Engineer: The target is the ferrous iron transporter FeoA-like domain-containing protein from Fusobacteriota, possibly just one domain of it: MACPITFAESNKTLKIVKILGGDRAKSKLLDRGLRVGEYLSMSKGSCRGNIILKTKTSKYAVGFGLASKIIVDEV

The starting design is a 123-residue nanobody: QVQLVESGGGLVQAGGSLRLSCAASGASSNFYYMTWFRQAPGKEREFVAAVRWSDGITTYLPSVKGRFTISRDNAKNTVYLQMSSLKPEDTAVYYCGGRERSSSPGSPGKFYWGQGTQVTVSS

The predicted pose of the binder on its target:
């Protein structure tokens, strides 16, 4: 079932199922390789308001606002 | 077992309002977050709104932001969706979902969702 990634439990396998917002938000996430169908996990960042997304190949720091537009399935 | 029961759907004219309710029943009242989804005929299920139980932080689908308000009543284990300025494109079956808090580190809580309630917006 889907939720915003900011609500998901840390260090769990998640799958991106939808990106909310317009082409700008989608483009910013795609620049980091984050697209619908991608598997990742999430943890708290060292800075307040940031989260860390970990894919198979990379880690990314993403601000809370952009992260709240990522809808994931908790697998 | 936890059950989620939606209510408040119906037929309404465009520009009108409805308030959906989703009541949790059963043994557990320990949700981490609750969500609303919708599914129109022939379309994929679409996220509408969510509320985190601990602090009330909300997230909305952009097309409904400003028109829909999700809220919660922790004492009743109930989430609401106040829908205003309804449009024909809001016509769908609306589903409530909820993620139970996990008591075990590393294990996700169980996710529950209901049977849905029909919302039909006529022009």
């Amino acid at each position: 079932m889907a939720c915003p990634i900011t609500f998901a439990e840390s260090n769990k396998t998640l799958k991106i199922v939808k990106i909310l917002g317009g082409d700008r938000a989608k483009s910013k996430l795609l620049d980091r390789g984050l697209r619908v169908g991608e598997y990742l996990s999430m943890s708290k960042g060292s800075c307040r308001g940031n989260i860390i997304l970990k894919t198979k190949t990379s880690k990314y720091a993403v601000g809370f606002g952009l992260a709240s537009k990522i809808i994931v399935d908790e697998v | 077992q936890v059950q989620l029961v939606e209510s408040g759907g119906g037929l309404v004219q465009a520009g009108g309002s409805l308030r959906l309710s989703c009541a949790a029943s059963g043994a557990s009242s320990n949700f981490y977050y609750m969500t609303w989804f919708r599914q129109a005929p022939g379309k994929e299920r679409e996220f509408v709104a969510a509320v985190r139980w601990s602090d009330g932080i909300t997230t909305y689908l952009p097309s409904v932001k400003g028109r829909f308000t999700i809220s919660r009543d922790n004492a009743k284990n109930t989430v609401y969706l106040q829908m205003s300025s309804l449009k024909p494109e809001d016509t769908a079956v609306y589903y409530c979902g909820g993620r139970e808090r996990s008591s075990s580190p590393g294990s996700p809580g169980k996710f529950y969702w209901g049977q849905g309630t029909q919302v039909t917006v006529s022009s």

How does it sit on the target?

Analyst: The model can't place it with confidence. Every structure and binding effect here is a prediction, not an experimental finding. Residues are numbered sequentially along each chain rather than by an antibody scheme, and each mutant is compared with the parent, the best design so far.

Engineer: Is P108R, in CDR3, an improvement over the starting design?

Analyst: Yes, a predicted improvement, and it becomes the parent. With Pro108 there is no reliable pose to compare. Arg108 lies against the target's Lys12 and Glu74, forms a salt bridge with Glu74, and hydrogen-bonds to the backbone of Thr13 and Val75. Those contacts may help settle the loop, though removing the rigid proline could matter too.

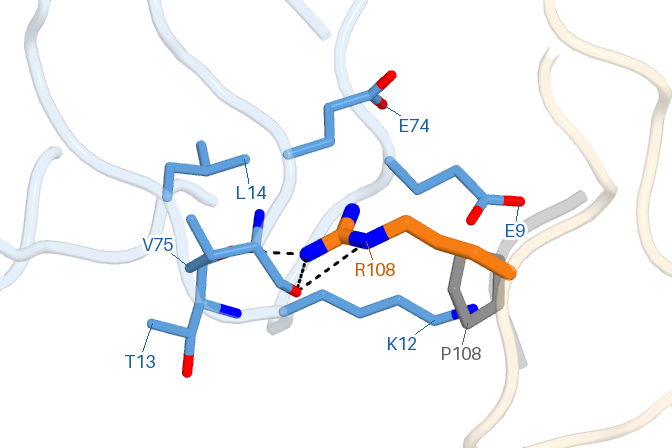
P108R near the target's Lys12, Thr13, Glu74 and Val75, with the old side chain gray, the new one orange and target residues blue. These views use one predicted model apiece and draw its polar contacts as dashes; the text follows the consensus of the predictions, so the two can differ.

Engineer: Is G106S, in the same loop, a stronger binder than the parent or a weaker one?

Analyst: Neither; it is predicted to bind equivalently. Glycine and serine both only graze the target's Lys12, so the added hydroxyl seems to have little to work with. Gly106 stays.

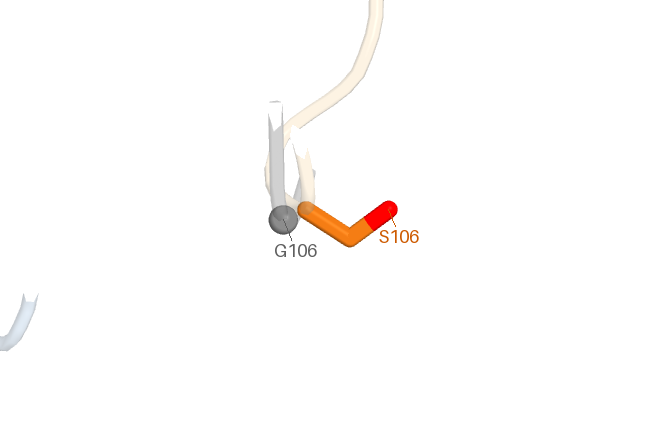
G106S, with no target residue close enough to be drawn.

Engineer: Tighter or looser binding after F111H, also in CDR3?

Analyst: Neither, really, in the model, so the parent stands. Both rings rest on the target's Met1. Elsewhere, the binder's Thr59 gains contact with the target's Ser68 and its Ser102 hydrogen-bonds to Glu9, while its Tyr33 loses Glu74 and its Ala50 loses Pro4. These shifts may cancel out.

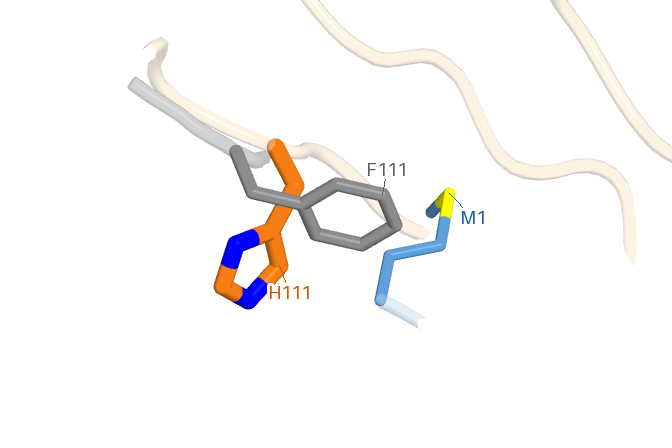
F111H beside the target's Met1.

Engineer: Does R52K, in CDR2, tend to improve or spoil binding?

Analyst: It seems to do neither in the predictions, and Arg52 stays. Arginine lies against the target's Phe7 and hydrogen-bonds to the Thr6 backbone. Lysine keeps only the Phe7 contact, which suggests that hydrogen bond is dispensable.

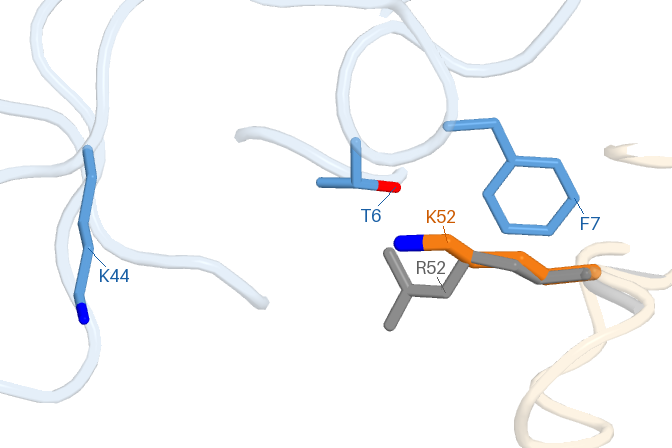
R52K with the target's Thr6, Phe7 and Lys44.

Engineer: What's the likely effect of Y33D, in CDR1?

Analyst: A large predicted loss in binding, so it is dropped. Tyr33 packs against the target's Cys3, Phe7 and Glu74 and hydrogen-bonds to Glu74. With aspartate, the model no longer settles on a pose. It probably suffers both from losing the ring over a nonpolar patch and from putting a negative charge near Glu74.

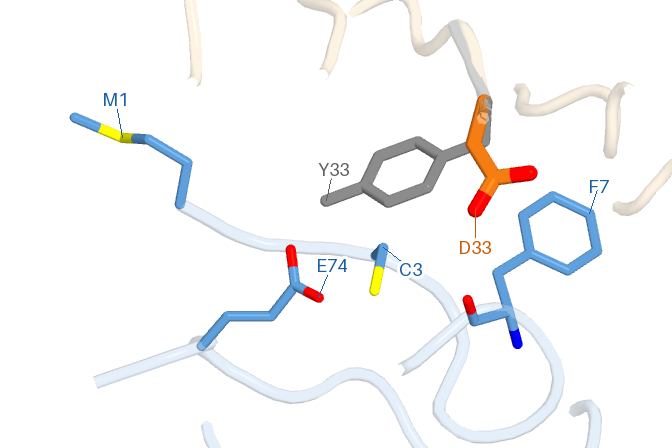
Y33D laid onto the parent's pose, with the target's Met1, Cys3, Phe7 and Glu74.

Engineer: Before I put Y32R+R99K+F111H on the order sheet, does it hurt binding?

Analyst: No, it is predicted to help, and all three mutations carry forward. In CDR1, Tyr32 only leans on the target's Glu9; Arg32 keeps that contact and adds a hydrogen bond to the Phe7 backbone and a salt bridge with Glu74. In CDR3, Lys99 retains Arg99's salt bridge with Glu74 but not its packing, and His111 takes over from phenylalanine on Met1. The binder's Tyr33 trades packing on Glu74 for Met1. Extra positive charge plausibly suits these glutamates, but no single mutation can be credited.

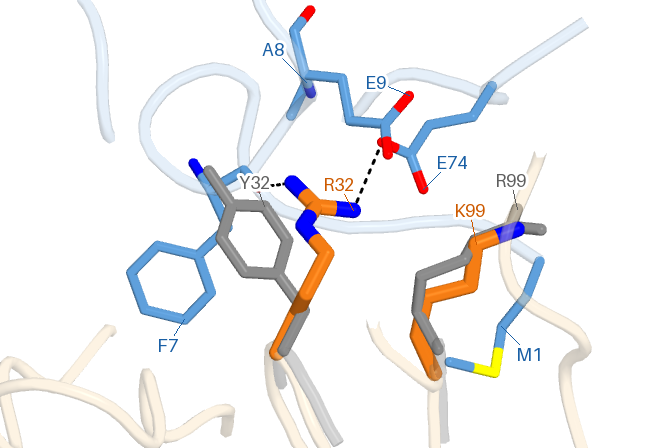
Y32R and R99K with the target's Phe7, Glu9 and Glu74.

Engineer: Is G97R, at the start of CDR3, an improvement over the parent?

Analyst: No, it's a predicted step backward, and Gly97 stays. Glycine hardly reaches the target's Met1, whereas arginine packs against it without gaining a salt bridge or hydrogen bond. The contacts don't explain the loss, though a bulky, charged group may fit poorly at the base of the loop.

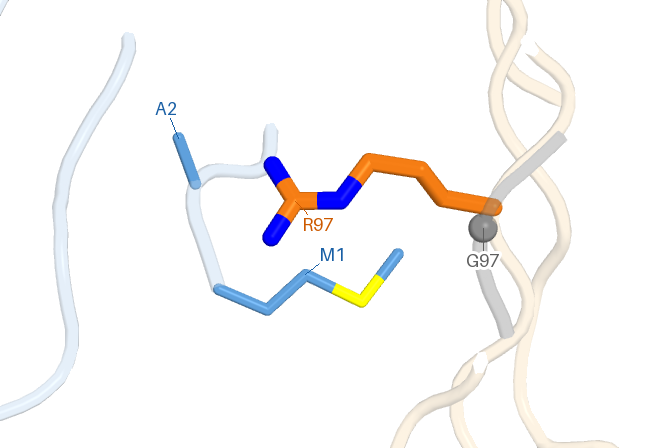
G97R next to the target's Met1 and Ala2.

Engineer: Which describes R52M better, a stronger binder or a weaker one?

Analyst: A stronger one, by prediction, and it is the new parent. Methionine gives up arginine's hydrogen bond to the target's Thr6 backbone and stays against Phe7. Lysine does the same without a gain, so an uncharged, greasy side chain probably suits that ring better. The binder's Arg32 also swaps its Glu74 salt bridge for a hydrogen bond to the Ala8 backbone, and its Ser102 bonds to Glu9 through both backbone and side chain.

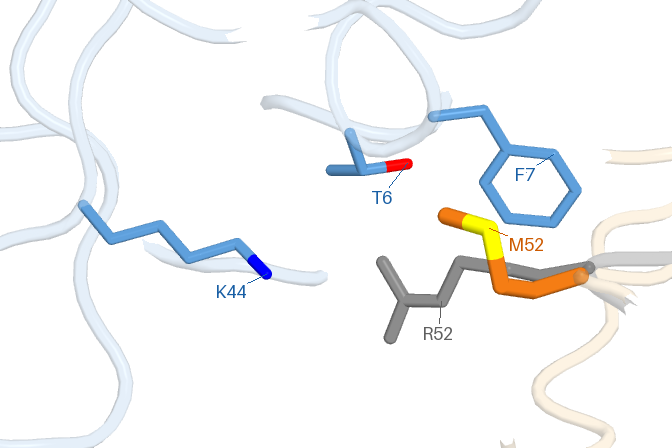
R52M with the target's Thr6, Phe7 and Lys44.

Engineer: Tighter or looser after V51I, next door in CDR2?

Analyst: Neither, as modelled. Valine and isoleucine both merely brush the target's Phe7, so the extra carbon appears to add nothing to the interface. Val51 stays.

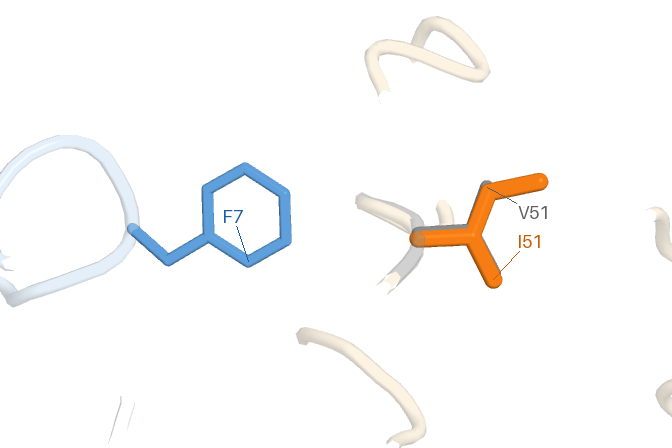
V51I near the target's Phe7.

Engineer: Does R108T tend to improve binding or spoil it?

Analyst: The predictions show neither, and Arg108 is kept. In this parent the arginine packs against the target's Val75 without its earlier salt bridge, while threonine only skims Lys12 and Glu74. A positive charge here doesn't appear essential at this stage, and the original gain may owe something to replacing proline.

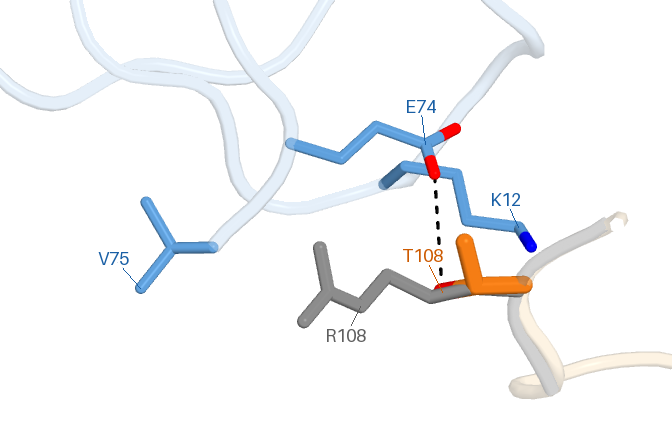
R108T with the target's Lys12, Glu74 and Val75.

Engineer: What should I expect from K99F?

Analyst: Likely a large loss in binding, going by the model, so Lys99 stays. Its salt bridge with the target's Glu74 disappears, and phenylalanine makes only glancing contact with Met1, Glu9 and Glu74. The binder's Thr35 picks up Met1, but its Thr59 loses Ser68 and its Ser102 loses the hydrogen bonds to Glu9. Both arginine and lysine pair with Glu74 from here, so the charge is probably what counts.

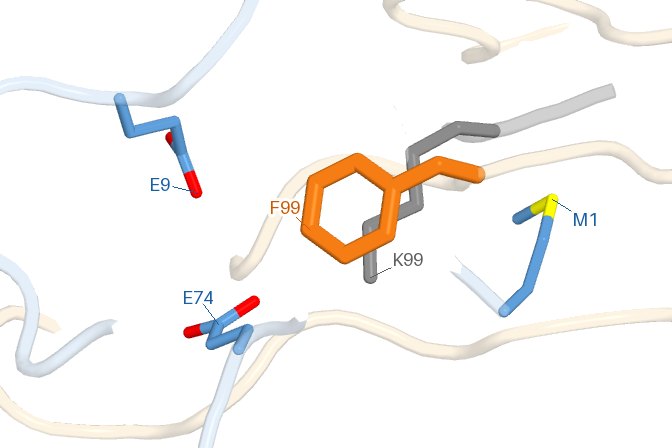
K99F with the target's Met1, Glu9 and Glu74.

Engineer: Before I order T35Q, in CDR1, does it hurt binding?

Analyst: No, it helps in the predictions and becomes the parent. Thr35 scarcely meets the target's Met1, while Gln35 hydrogen-bonds to the backbone of Ala2. The longer side chain seems to deliver its amide to a backbone group that threonine can't reach.

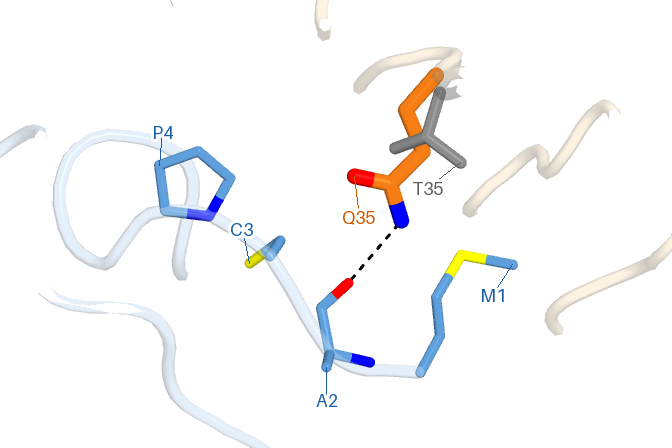
T35Q with the target's Met1, Ala2, Cys3 and Pro4.

Engineer: Does Y33F improve on the parent?

Analyst: No, it's predicted to be on par, and Tyr33 stays. Either ring covers the target's Met1, Cys3 and Phe7. Set beside the aspartate mutant, this suggests that the ring matters and the hydroxyl is optional.

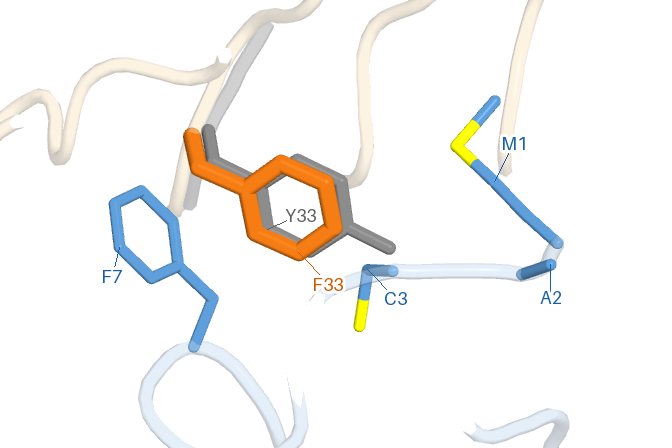
Y33F with the target's Met1, Cys3 and Phe7.

Engineer: Is P105Q, in CDR3, a stronger binder or a weaker one?

Analyst: Neither; predicted binding is equivalent, so Pro105 remains. Neither residue keeps in contact with the target. The binder's Ala50 gains the target's Pro4 and its Arg108 forms a salt bridge with Glu74, while its Ser107 loses a backbone hydrogen bond to Lys12, apparently an even trade.

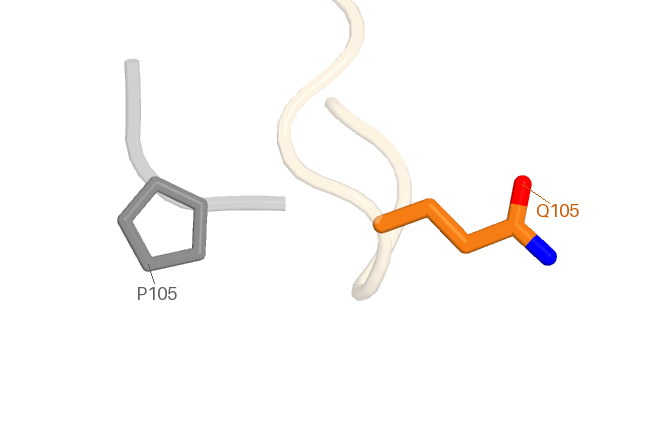
P105Q with the old binder laid onto the new pose and no target residue close enough to be drawn.

Engineer: Tighter or looser with R32Y+M52R+K99R?

Analyst: Looser, in the model, so the parent is unchanged. These mutations restore the starting residues. Tyr32 still touches the target's Glu9 but lacks arginine's hydrogen bonds to the Phe7 and Ala8 backbone. Arg52 stays on Phe7 and regains the Thr6 backbone, and Arg99 keeps the Glu74 salt bridge while packing on Met1 and Glu74. The binder's Tyr33 regains Glu74 and its Ala50 meets Pro4, but its Ser102 loses a hydrogen bond to Glu9. The loss fits the earlier gains, though the blame can't be divided.

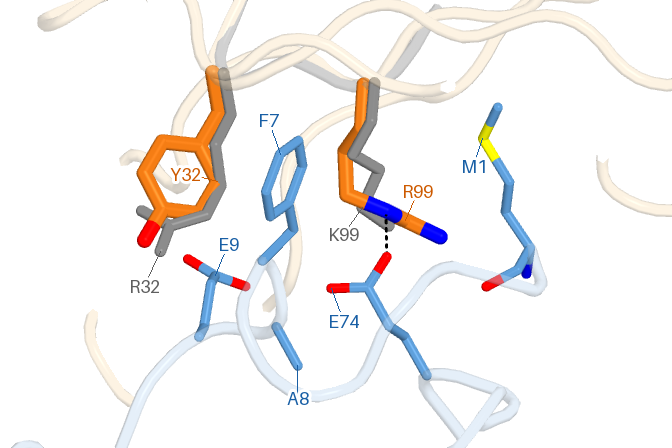
R32Y and K99R with the target's Met1, Phe7, Ala8, Glu9 and Glu74.

Engineer: Does T59L+S107Y+H111W tend to improve or spoil binding?

Analyst: It is predicted to spoil it badly, and none is kept. In CDR2, Leu59 adds the target's Phe7 and Phe64 to threonine's contacts with Pro4 and Ser68. Tyr107 loses serine's backbone hydrogen bond to Lys12 and has no lasting contact, while Trp111 stays on Met1. The binder's Arg108 gains a salt bridge with Glu74, but its framework residues Phe37 and Trp113 come away from Ala2 and Met1. The added bulk may disturb the fit around the target's N-terminus, though no mutation is isolated.

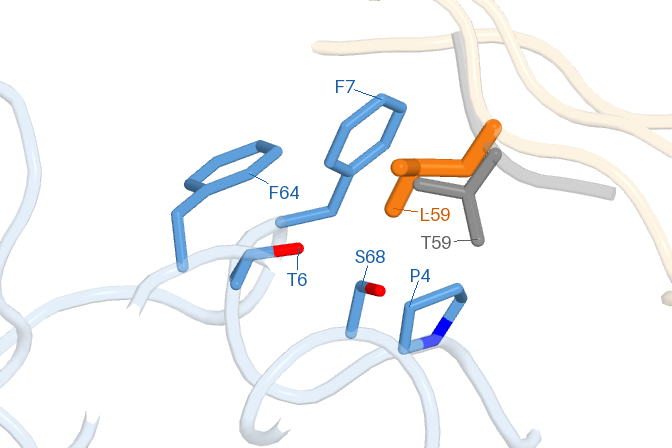
T59L with the target's Pro4, Phe7, Phe64 and Ser68.

Engineer: What's the likely effect of Y33F+R108L+H111L?

Analyst: A large predicted loss, so the parent stands. Phe33 keeps tyrosine's contacts, and Leu111 remains on the target's Met1. Leu108 still touches Glu74 but loses arginine's packing and backbone hydrogen bond at Val75. The binder's Ala50 gains Pro4, while its Ser102 stops bonding to Glu9. Y33F alone is neutral, which points to one or both leucines, or to the combination.

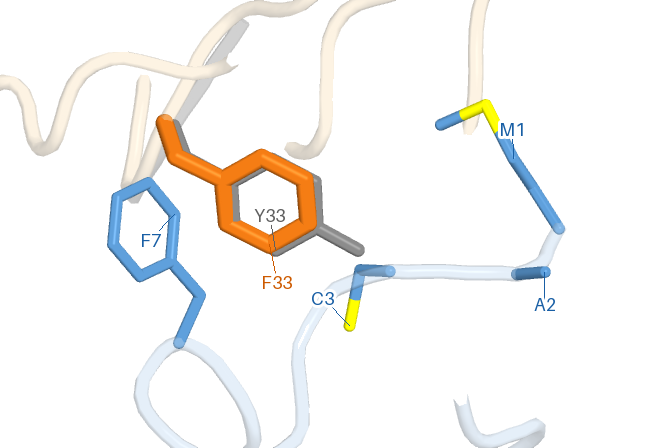
Y33F with the target's Met1, Ala2, Cys3 and Phe7.

Engineer: Which design comes out best overall?

Analyst: The one carrying Y32R+T35Q+R52M+R99K+P108R+F111H, which has a confidently modelled interface and is predicted to bind far better than the start: QVQLVESGGGLVQAGGSLRLSCAASGASSNFRYMQWFRQAPGKEREFVAAVMWSDGITTYLPSVKGRFTISRDNAKNTVYLQMSSLKPEDTAVYYCGGKERSSSPGSRGKHYWGQGTQVTVSS

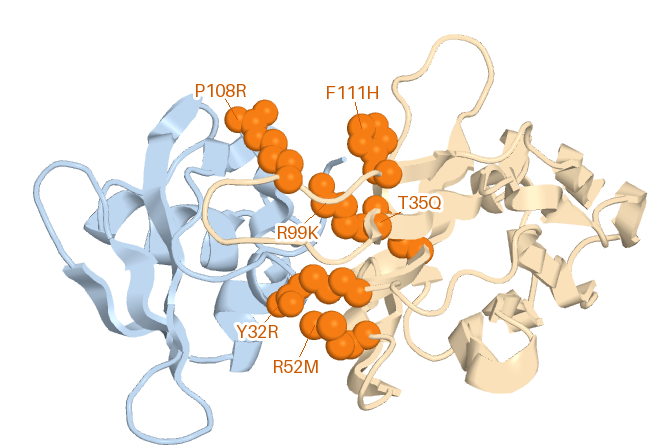
The final complex, with the target pale blue, the binder pale orange and the side chains that differ from the start as orange spheres.

Engineer: So what does this target want from a binder?

Analyst: The predictions favor nonpolar cover for the target's N-terminal stretch and Phe7: an aromatic ring at binder position 33, methionine at 52, and a modest ring at 111 alongside Trp113 on Met1. The binder's Phe37, Phe47, Ala50, Thr59 and Pro62 extend that surface across the target's Ala2, Pro4, Phe7, Leu20, Ser68 and Ile71.

They also favor a positive side chain at binder position 99 facing the target's Glu74, and hydrogen-bonding groups that reach its backbone: Arg32 to Phe7 and Ala8, Gln35 to Ala2, and Arg108 to Val75, although threonine is tolerated at 108. The binder's Ser102 and Ser107 add bonds to Glu9 and Lys12, while positions 51, 105 and 106 seem indifferent to the changes tried.

The predictions argue against aspartate at 33, phenylalanine at 99, arginine at 97, and the combined hydrophobic replacements at 59, 107 and 111 or at 33, 108 and 111. More contact alone doesn't bring better predicted binding.